The surface we are looking at is made mostly of loops, with a short stretch of helix at one edge. It is rich in aspartate and glutamate, with a methionine and a phenylalanine among them. It belongs to a PITH domain-containing protein from Pucciniales, the rust fungi, and our sequence may be just one domain of that protein.

Here is the target: MANPHQHHSCCSHEAHNQDDHHIKPGEGNQDFLFSKIALDQVTGYNVEPNRPAKSCIKPWDDRMDDQQFTESDMDQQLIIQIPFTGSVKLRTVIIRTLPGQFRPTHAHLFANEPTLDFDTLESRKPTQILDIPETTEVVEFPVRVAKFSSVTSLSIFFNSTTPGADKSQVYFLGFKGEFTNLSRKPVIAIYEAQANPTDHQKIKGLNDSVNHAI

And here is the starting design, a 65-residue minibinder: PEAEIKETKAQIRFYRQLLRELKREYKNANGGNKAYIEYRLRYVRLMIAILYYRLARLRAEAARQ

A model of the two together, with the target as the first chain:
Amino acid sequence: MANPHQHHSCCSHEAHNQDDHHIKPGEGNQDFLFSKIALDQVTGYNVEPNRPAKSCIKPWDDRMDDQQFTESDMDQQLIIQIPFTGSVKLRTVIIRTLPGQFRPTHAHLFANEPTLDFDTLESRKPTQILDIPETTEVVEFPVRVAKFSSVTSLSIFFNSTTPGADKSQVYFLGFKGEFTNLSRKPVIAIYEAQANPTDHQKIKGLNDSVNHAI
Amino acid sequence: PEAEIKETKAQIRFYRQLLRELKREYKNANGGNKAYIEYRLRYVRLMIAILYYRLARLRAEAARQ
């Protein structure tokens, strides 16, 4: 009384269900963090007022737009401060520039340093340094994830070693990773700890340009 | 105000470059020389702060026109 159904190799293929629980990380746009940036709190140091720091922080579909970009003001050095609305396990920094003398050659990443400025740069070790290539394409830079496991803000120092460079332009700045909501710990507490409040309360747009330019 | 803005930006650019040069000198300096360079750094930082304040006032004035 043999069961002919035992001859069906389809039972061995039922192990196929054991593989269905895999979700390939990084596929599609589910880990793109644009909506997790506190855009109204993005600030820049040494930034052209008509090309502010948030100009390069765009939705994914706008990554190739050449109309909106961030530009440095006095020279090639530029700092962008990116506060997130919660905690991020950062995996990827995404940068677009254009080839030529206005391309920043390096991006220095500083995790959880929301008070970073041009003076404190000298006493802080960057969490990671990125070499920005000559290309018109969007570049995705993997980061050392162990050093970026709980990021509530990211500071990026853009600089150029190109001889004679007198400005830097950033066309797109984006991030991929995993987000955790920290609704009980607002970025405001960190901001107040660093603040020199006399000028900030009177001229909001000015504070983004002036107080952070040094 | 546009001419004054240009002049102020040129002054800031100059002092920012001087600041970078002084920071490099400080990194390479020995003991007593570091104290002199620290004095120059303080002066340059003060000049930059004054010029940025002036620039902010000029830009606010221009935006009202």

Every structure and effect you will see comes from prediction, and nobody has measured binding.

The binder's first helix lays K9, I12, R13, R16, R20 and K23 along the target, from around M74 and D75 over to D119 and E122. From the second helix, R45 reaches target D119, Y52 touches M74, and R59 pairs with D73. Each mutant is made from the best design so far and compared with it.

## Position 19

We begin with L19->R in the first helix, and the predicted direction for binding is upward. The leucine only grazes target D119, whereas the arginine hydrogen bonds to the backbone of I214, the target's terminal residue. The binder resettles: its R16 also reaches I214, its K23 gains a bond to the D119 backbone, and its K9 loses the salt bridge to D73. A long, positive side chain plausibly suits this acidic neighborhood. We carry R19 forward.

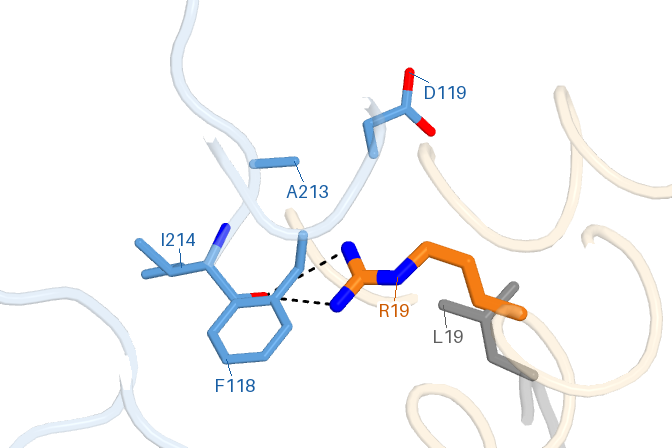
L19->R beside target F118, D119, A213 and I214, with the old side chain gray, the new one orange and target residues blue. Dashes in these pictures mark polar contacts in a single prediction; the text follows the consensus of the predictions, so the two can differ.

## Position 27

After K27->Q, further along that helix, predicted binding is reduced. The lysine brushes target E122, while the glutamine rests against S123. Elsewhere, binder R13 loses its hydrogen bond to the backbone of target M74. That distant loss may matter, but the local contacts offer little explanation. K27 stays.

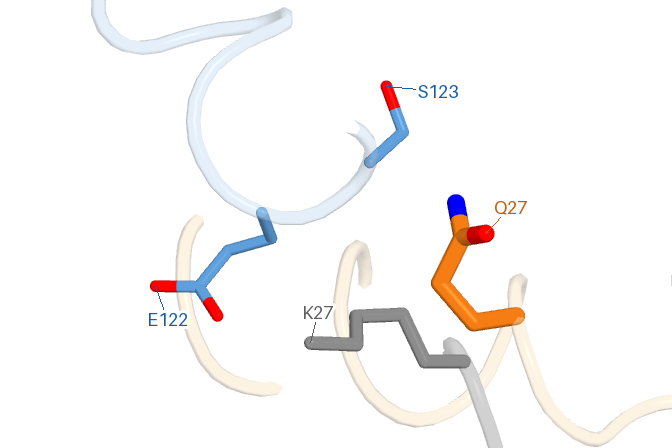
K27->Q with target E122 and S123.

## Position 48

The I48->L mutant, changed in the second helix, looks in the prediction like a better binder than the best design so far. Either side chain only skims target I214. The binder moves, so that its R59 regains contact with target P49, while its R16, R20 and Y52 give up contacts with I214, Q77 and M74, respectively. These changes do not explain the gain. We keep L48.

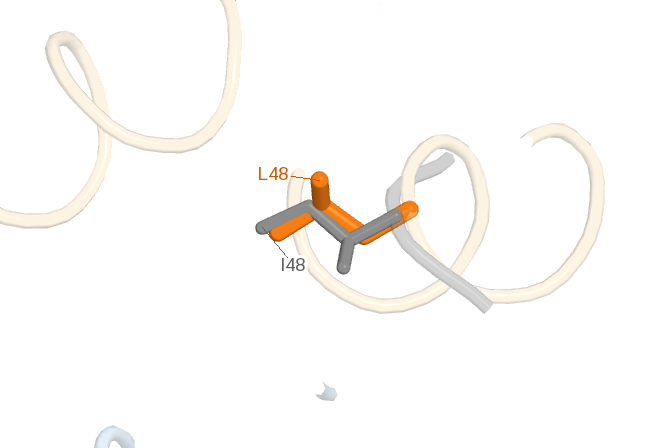
I48->L, with the old binder laid onto the new pose and no target residue near enough to draw.

## Position 23

For K23->Q in the first helix, the computed trend in binding is downward. The lysine bonds to the backbone of target D119 and lies against D119 and E122. In a shifted pose, the glutamine bonds to the backbones of F118 and D119 and still touches E122. Since hydrogen bonding survives, the cost may lie in removing a positive charge between acidic residues. We stay with K23.

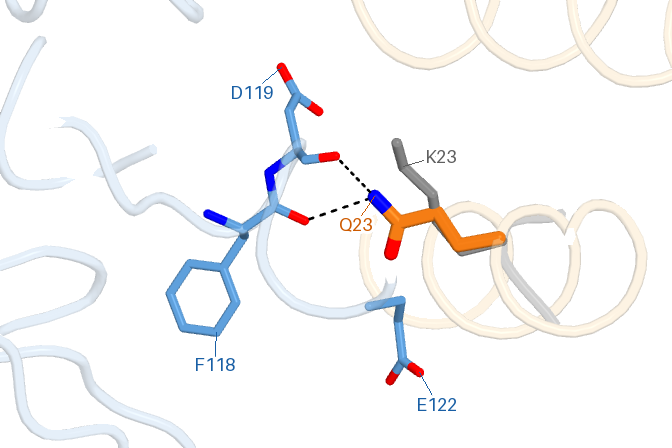
K23->Q with target F118, D119 and E122.

## Position 12

After I12->Y, also in the first helix, modelled binding is sharply reduced. The isoleucine sits against target M74. The tyrosine keeps that contact and adds a hydrogen bond to D199, but the binder is displaced. Despite some new contacts, its R20 loses the salt bridge to target D75, and its K23 and R45 no longer nestle against D119. The ring may be too bulky here, and I12 remains.

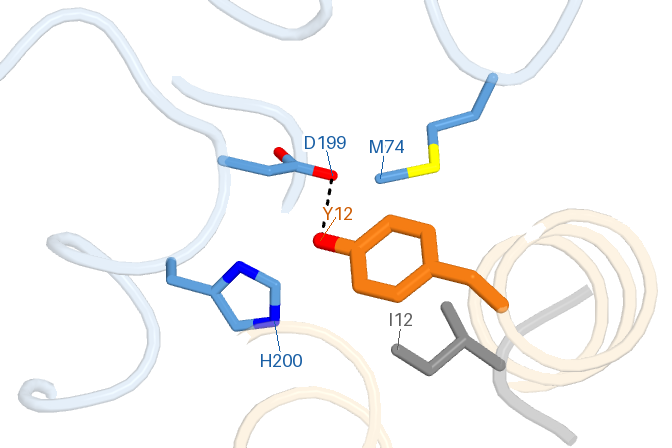
I12->Y with target M74, D199 and H200.

## Back to position 19

The R19->Y mutant is predicted to be a far worse binder. By now the arginine lies against target F118. The tyrosine instead touches and hydrogen bonds to D119, and as the binder shifts, its R13 loses close contact with M74 and its K23 with D119. A neutral, rigid ring seems a poor substitute for a flexible, positive side chain. We retain R19.

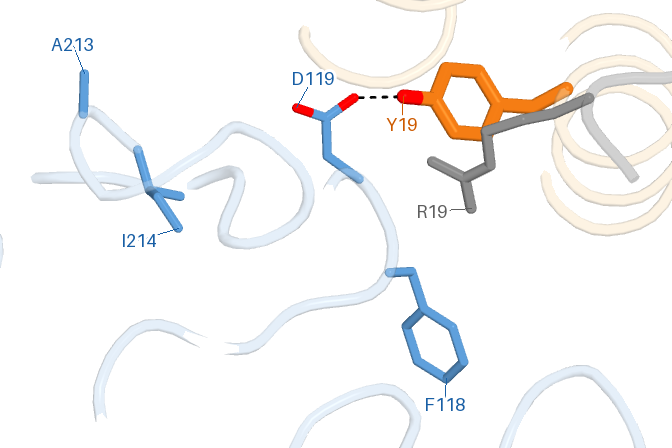
R19->Y with target F118, D119, A213 and I214.

## Position 45

With R45->L in the second helix, the expected direction for binding is downward. The arginine lies along target D119 and forms a salt bridge with it, while the leucine hardly reaches it. The pose adjusts and binder R20 settles against target Q77, but that apparently cannot repay the lost charge pair. R45 stays.

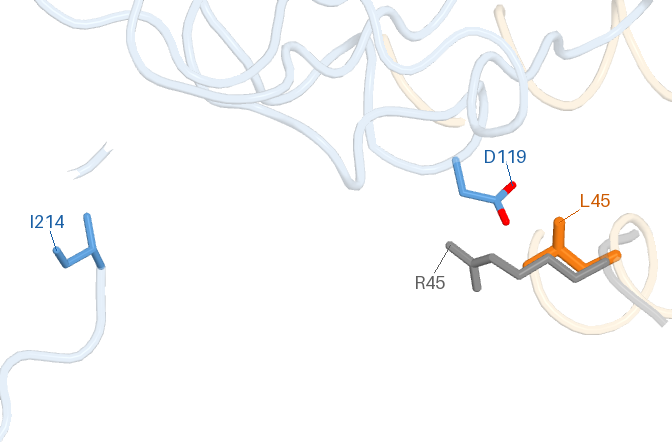
R45->L with target D119 and I214.

## Position 20

After R20->E in the first helix, predicted binding is weaker. The arginine makes a salt bridge to target D75 and a hydrogen bond to Q77. The glutamate makes neither, and it places a negative charge near target E122, where we would expect repulsion. Binder K23 also lets go of D119, although binder Y53 picks up a contact with L206. We keep the arginine.

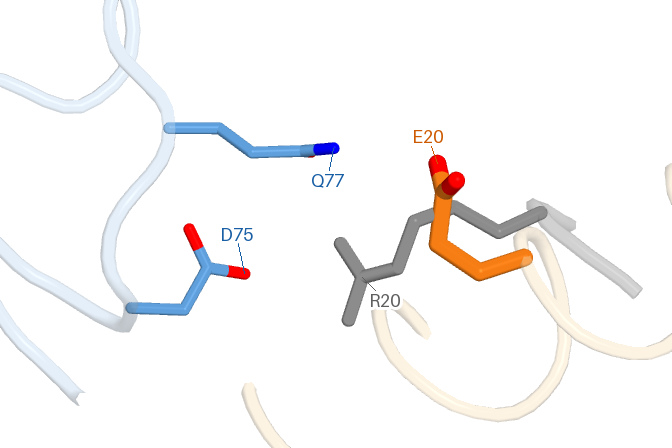
R20->E with target D75 and Q77.

## Position 55

In the model, the second-helix mutant L55->F looks like a worse binder than the best design so far. The leucine just grazes target M74, and the phenylalanine presses against it. The binder moves and gains contacts, including a salt bridge from its R24 to target E122. But its R20 loses the bridge to D75, and its R45 sits less snugly against D119. Extra bulk near the methionine may disturb more useful pairings, and L55 remains.

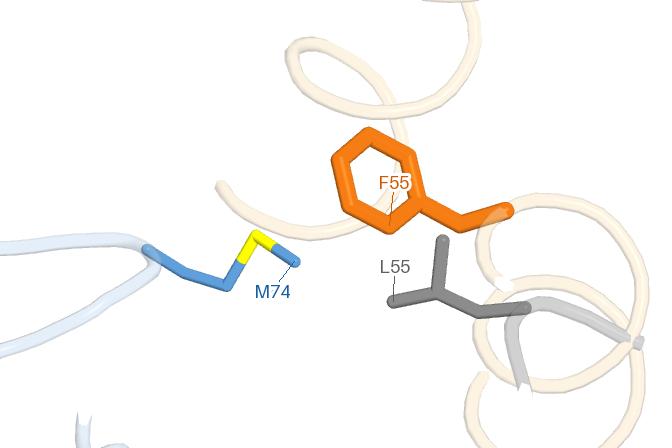
L55->F with target M74.

## Positions 23, 26 and 53

Now we take K23->Q and Y26->R in the first helix together with Y53->P in the second, and predicted binding goes up. Q23 bonds to the backbone of target F118 and still touches E122, giving up the lysine's contacts with D119. Y26 has no lasting target contact, whereas R26 forms a salt bridge with E122. Y53 brushes target V210, and the proline makes no persistent contact.

The new salt bridge is a tempting explanation, especially as K23->Q alone is unfavorable. But no mutant isolates R26 or P53, so the credit belongs to the combination. All three replacements go forward.

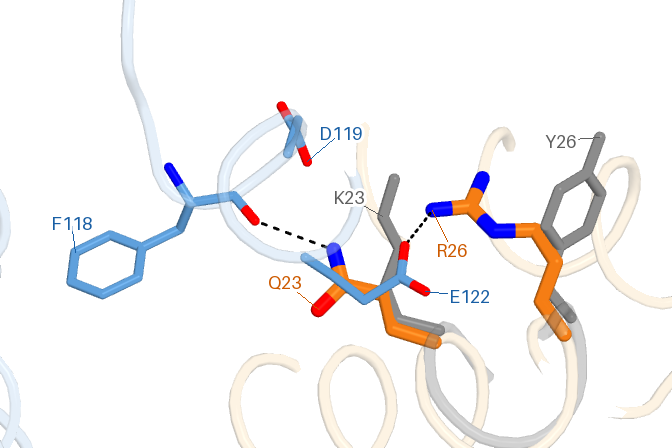
K23->Q and Y26->R with target F118, D119 and E122.

## Back to position 27

After K27->Y, computed binding is about unchanged. The lysine now rests against target E122, while the tyrosine, in a shifted pose, has no regular partner on the target. That contact seems dispensable in this design, so the earlier drop with glutamine is hard to blame simply on charge. K27 is retained.

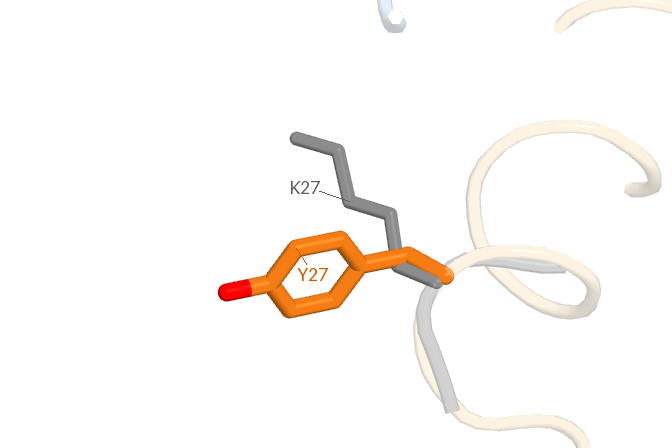
K27->Y, with the old binder laid onto the new pose and no target residue close enough to show.

## Positions 13, 16 and 45

The mutant combining R13->K, R16->D and R45->Q is predicted to be a far worse binder. Before the change, R13 touches target M74 and bonds to its backbone. R16 lies against N46, M74 and F118 and pairs with D75, and R45 pairs with D119. Afterward, the binder cannot be placed reliably, so we have no new contacts to read. An aspartate facing D75 is probably unwelcome, but we cannot divide the blame. All three arginines stay.

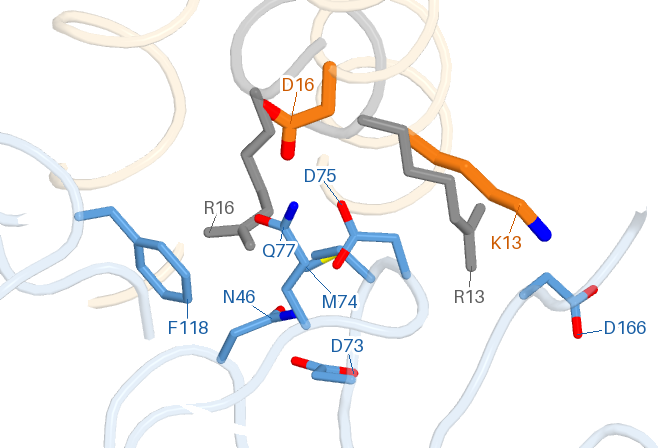
R16->D and R13->K with target N46, D73, M74, D75, Q77, F118 and D166.

## Position 19 again

For R19->L, which restores the starting residue, the predicted direction for binding is steeply downward. In the current design, the arginine both leans on target F118 and forms a salt bridge with D119. The leucine makes only glancing contact with either. This supports the idea that the position needs reach and positive charge together. We keep R19.

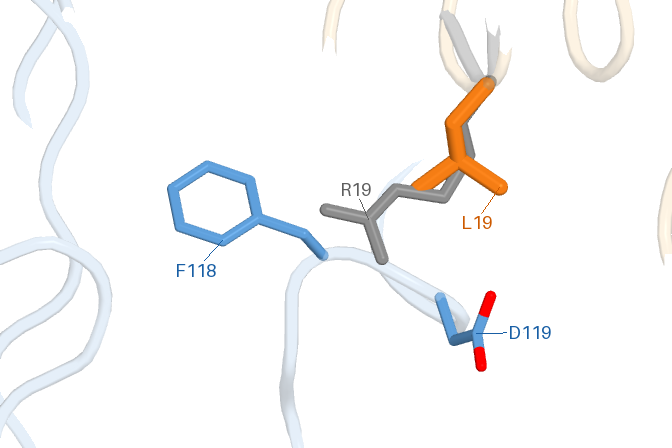
R19->L with target F118 and D119, the old binder laid onto the new pose.

## Position 16

After R16->G in the first helix, modelled binding is greatly reduced. Glycine has no side chain to fill the space among target N46, M74 and F118 or to pair with D75, and the prediction finds no dependable placement for the binder. Glycine can also destabilize a helix, so this mutant alone cannot tell us which loss matters. R16 stays.

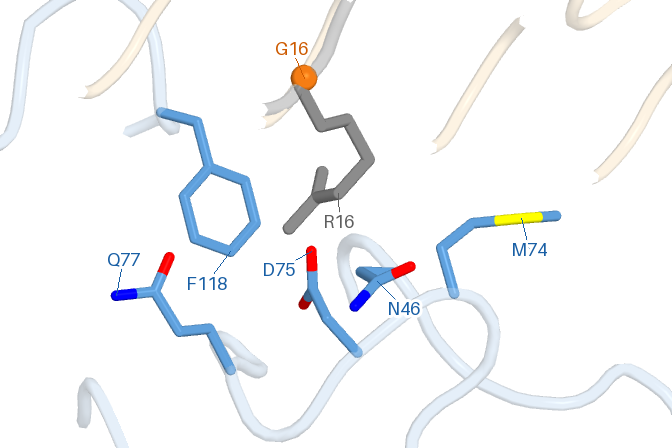
R16->G with target N46, M74, D75, Q77 and F118, the mutant laid onto the earlier design's pose.

## Positions 19, 27 and 45

With R19->L, K27->Q and R45->Y together, we have what looks in the model like a far worse binder. L19 only skims target I214, and Q27 touches E122 as the lysine does. Y45 contacts D119 and I214 and hydrogen bonds to D119, but the salt bridges from R19 and R45 are both gone. Binder K9 regains target D73, while binder Q23 loses its bond to F118. R19->L is very costly alone, so we cannot say what the others add. None is kept.

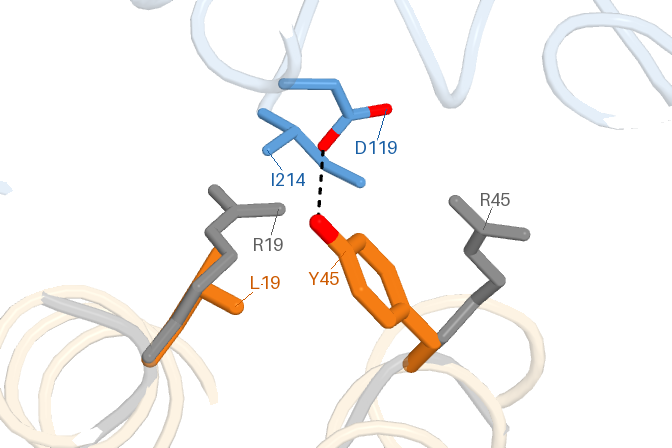
R45->Y and R19->L with target D119 and I214, the old binder laid onto the new pose.

## Back to position 16

For R16->Q, the computed trend in binding is strongly downward. The glutamine still touches target M74, but it lacks the arginine's contacts with N46 and F118 and its salt bridge to D75. Glutamine is comfortable in a helix, so this points to the arginine's length and charge as what the site needs. We retain R16.

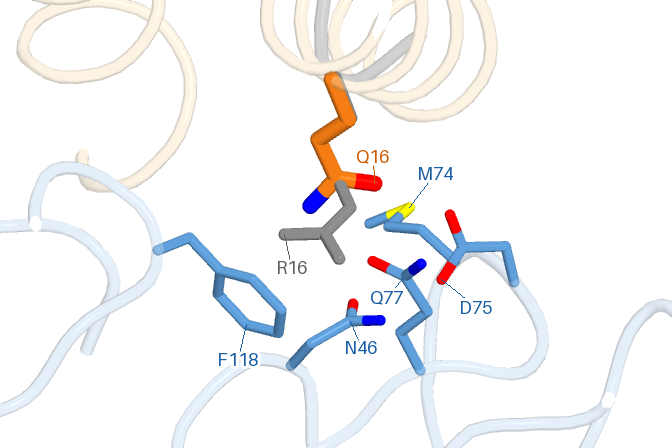
R16->Q with target N46, M74, D75, Q77 and F118.

## Back to position 12

After I12->F, predicted binding is much weaker. The phenylalanine touches target M74, as the isoleucine does, and reaches I214 too. The binder shifts, its R16 and R19 bond to the I214 backbone, and its R20 trades D75 for E122. Tyrosine here also breaks the pairing with D75, which suggests that the trouble is the ring's bulk rather than the hydroxyl. I12 stays.

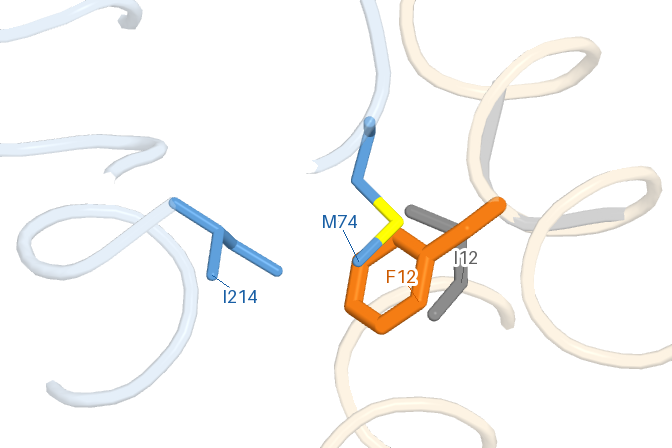
I12->F with target M74 and I214, the old binder laid onto the new pose.

## What this target wants

The best design overall carries L19->R, K23->Q, Y26->R, I48->L and Y53->P. It is predicted to bind far better than the starting design, and its interface is modelled with confidence.

Its sequence is: PEAEIKETKAQIRFYRQLRRELQRERKNANGGNKAYIEYRLRYVRLMLAILYPRLARLRAEAARQ

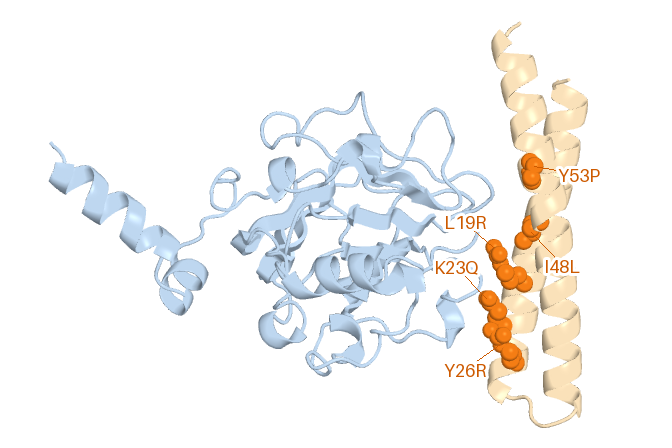
The whole final complex, with the target pale blue, the binder pale orange and side chains that differ from the start as orange spheres.

The predictions favor a helical face of long, positive side chains matched to the target's acidic residues. Binder R16 and R19 have the strongest support, each combining a salt bridge, to target D75 and D119 respectively, with contact against F118. R20 adds to the hold on D75 and Q77, and R45 to the hold on D119. At the edges, binder R59 pairs with D73 and R26 with E122, though neither is tested alone. Glutamine at binder position 23 is favored only alongside R26 and P53, and L48 helps for reasons the contacts do not reveal.

Around target M74, which binder K9, I12, R13 and R16 surround, the predictions favor a modest aliphatic side chain at position 12. They argue against aromatic rings at binder positions 12, 19 and 55, against acidic residues facing this acidic surface, and against neutral substitutes for the central arginines. They also warn against trading the salt bridges to target D75 and D119 for new contacts elsewhere.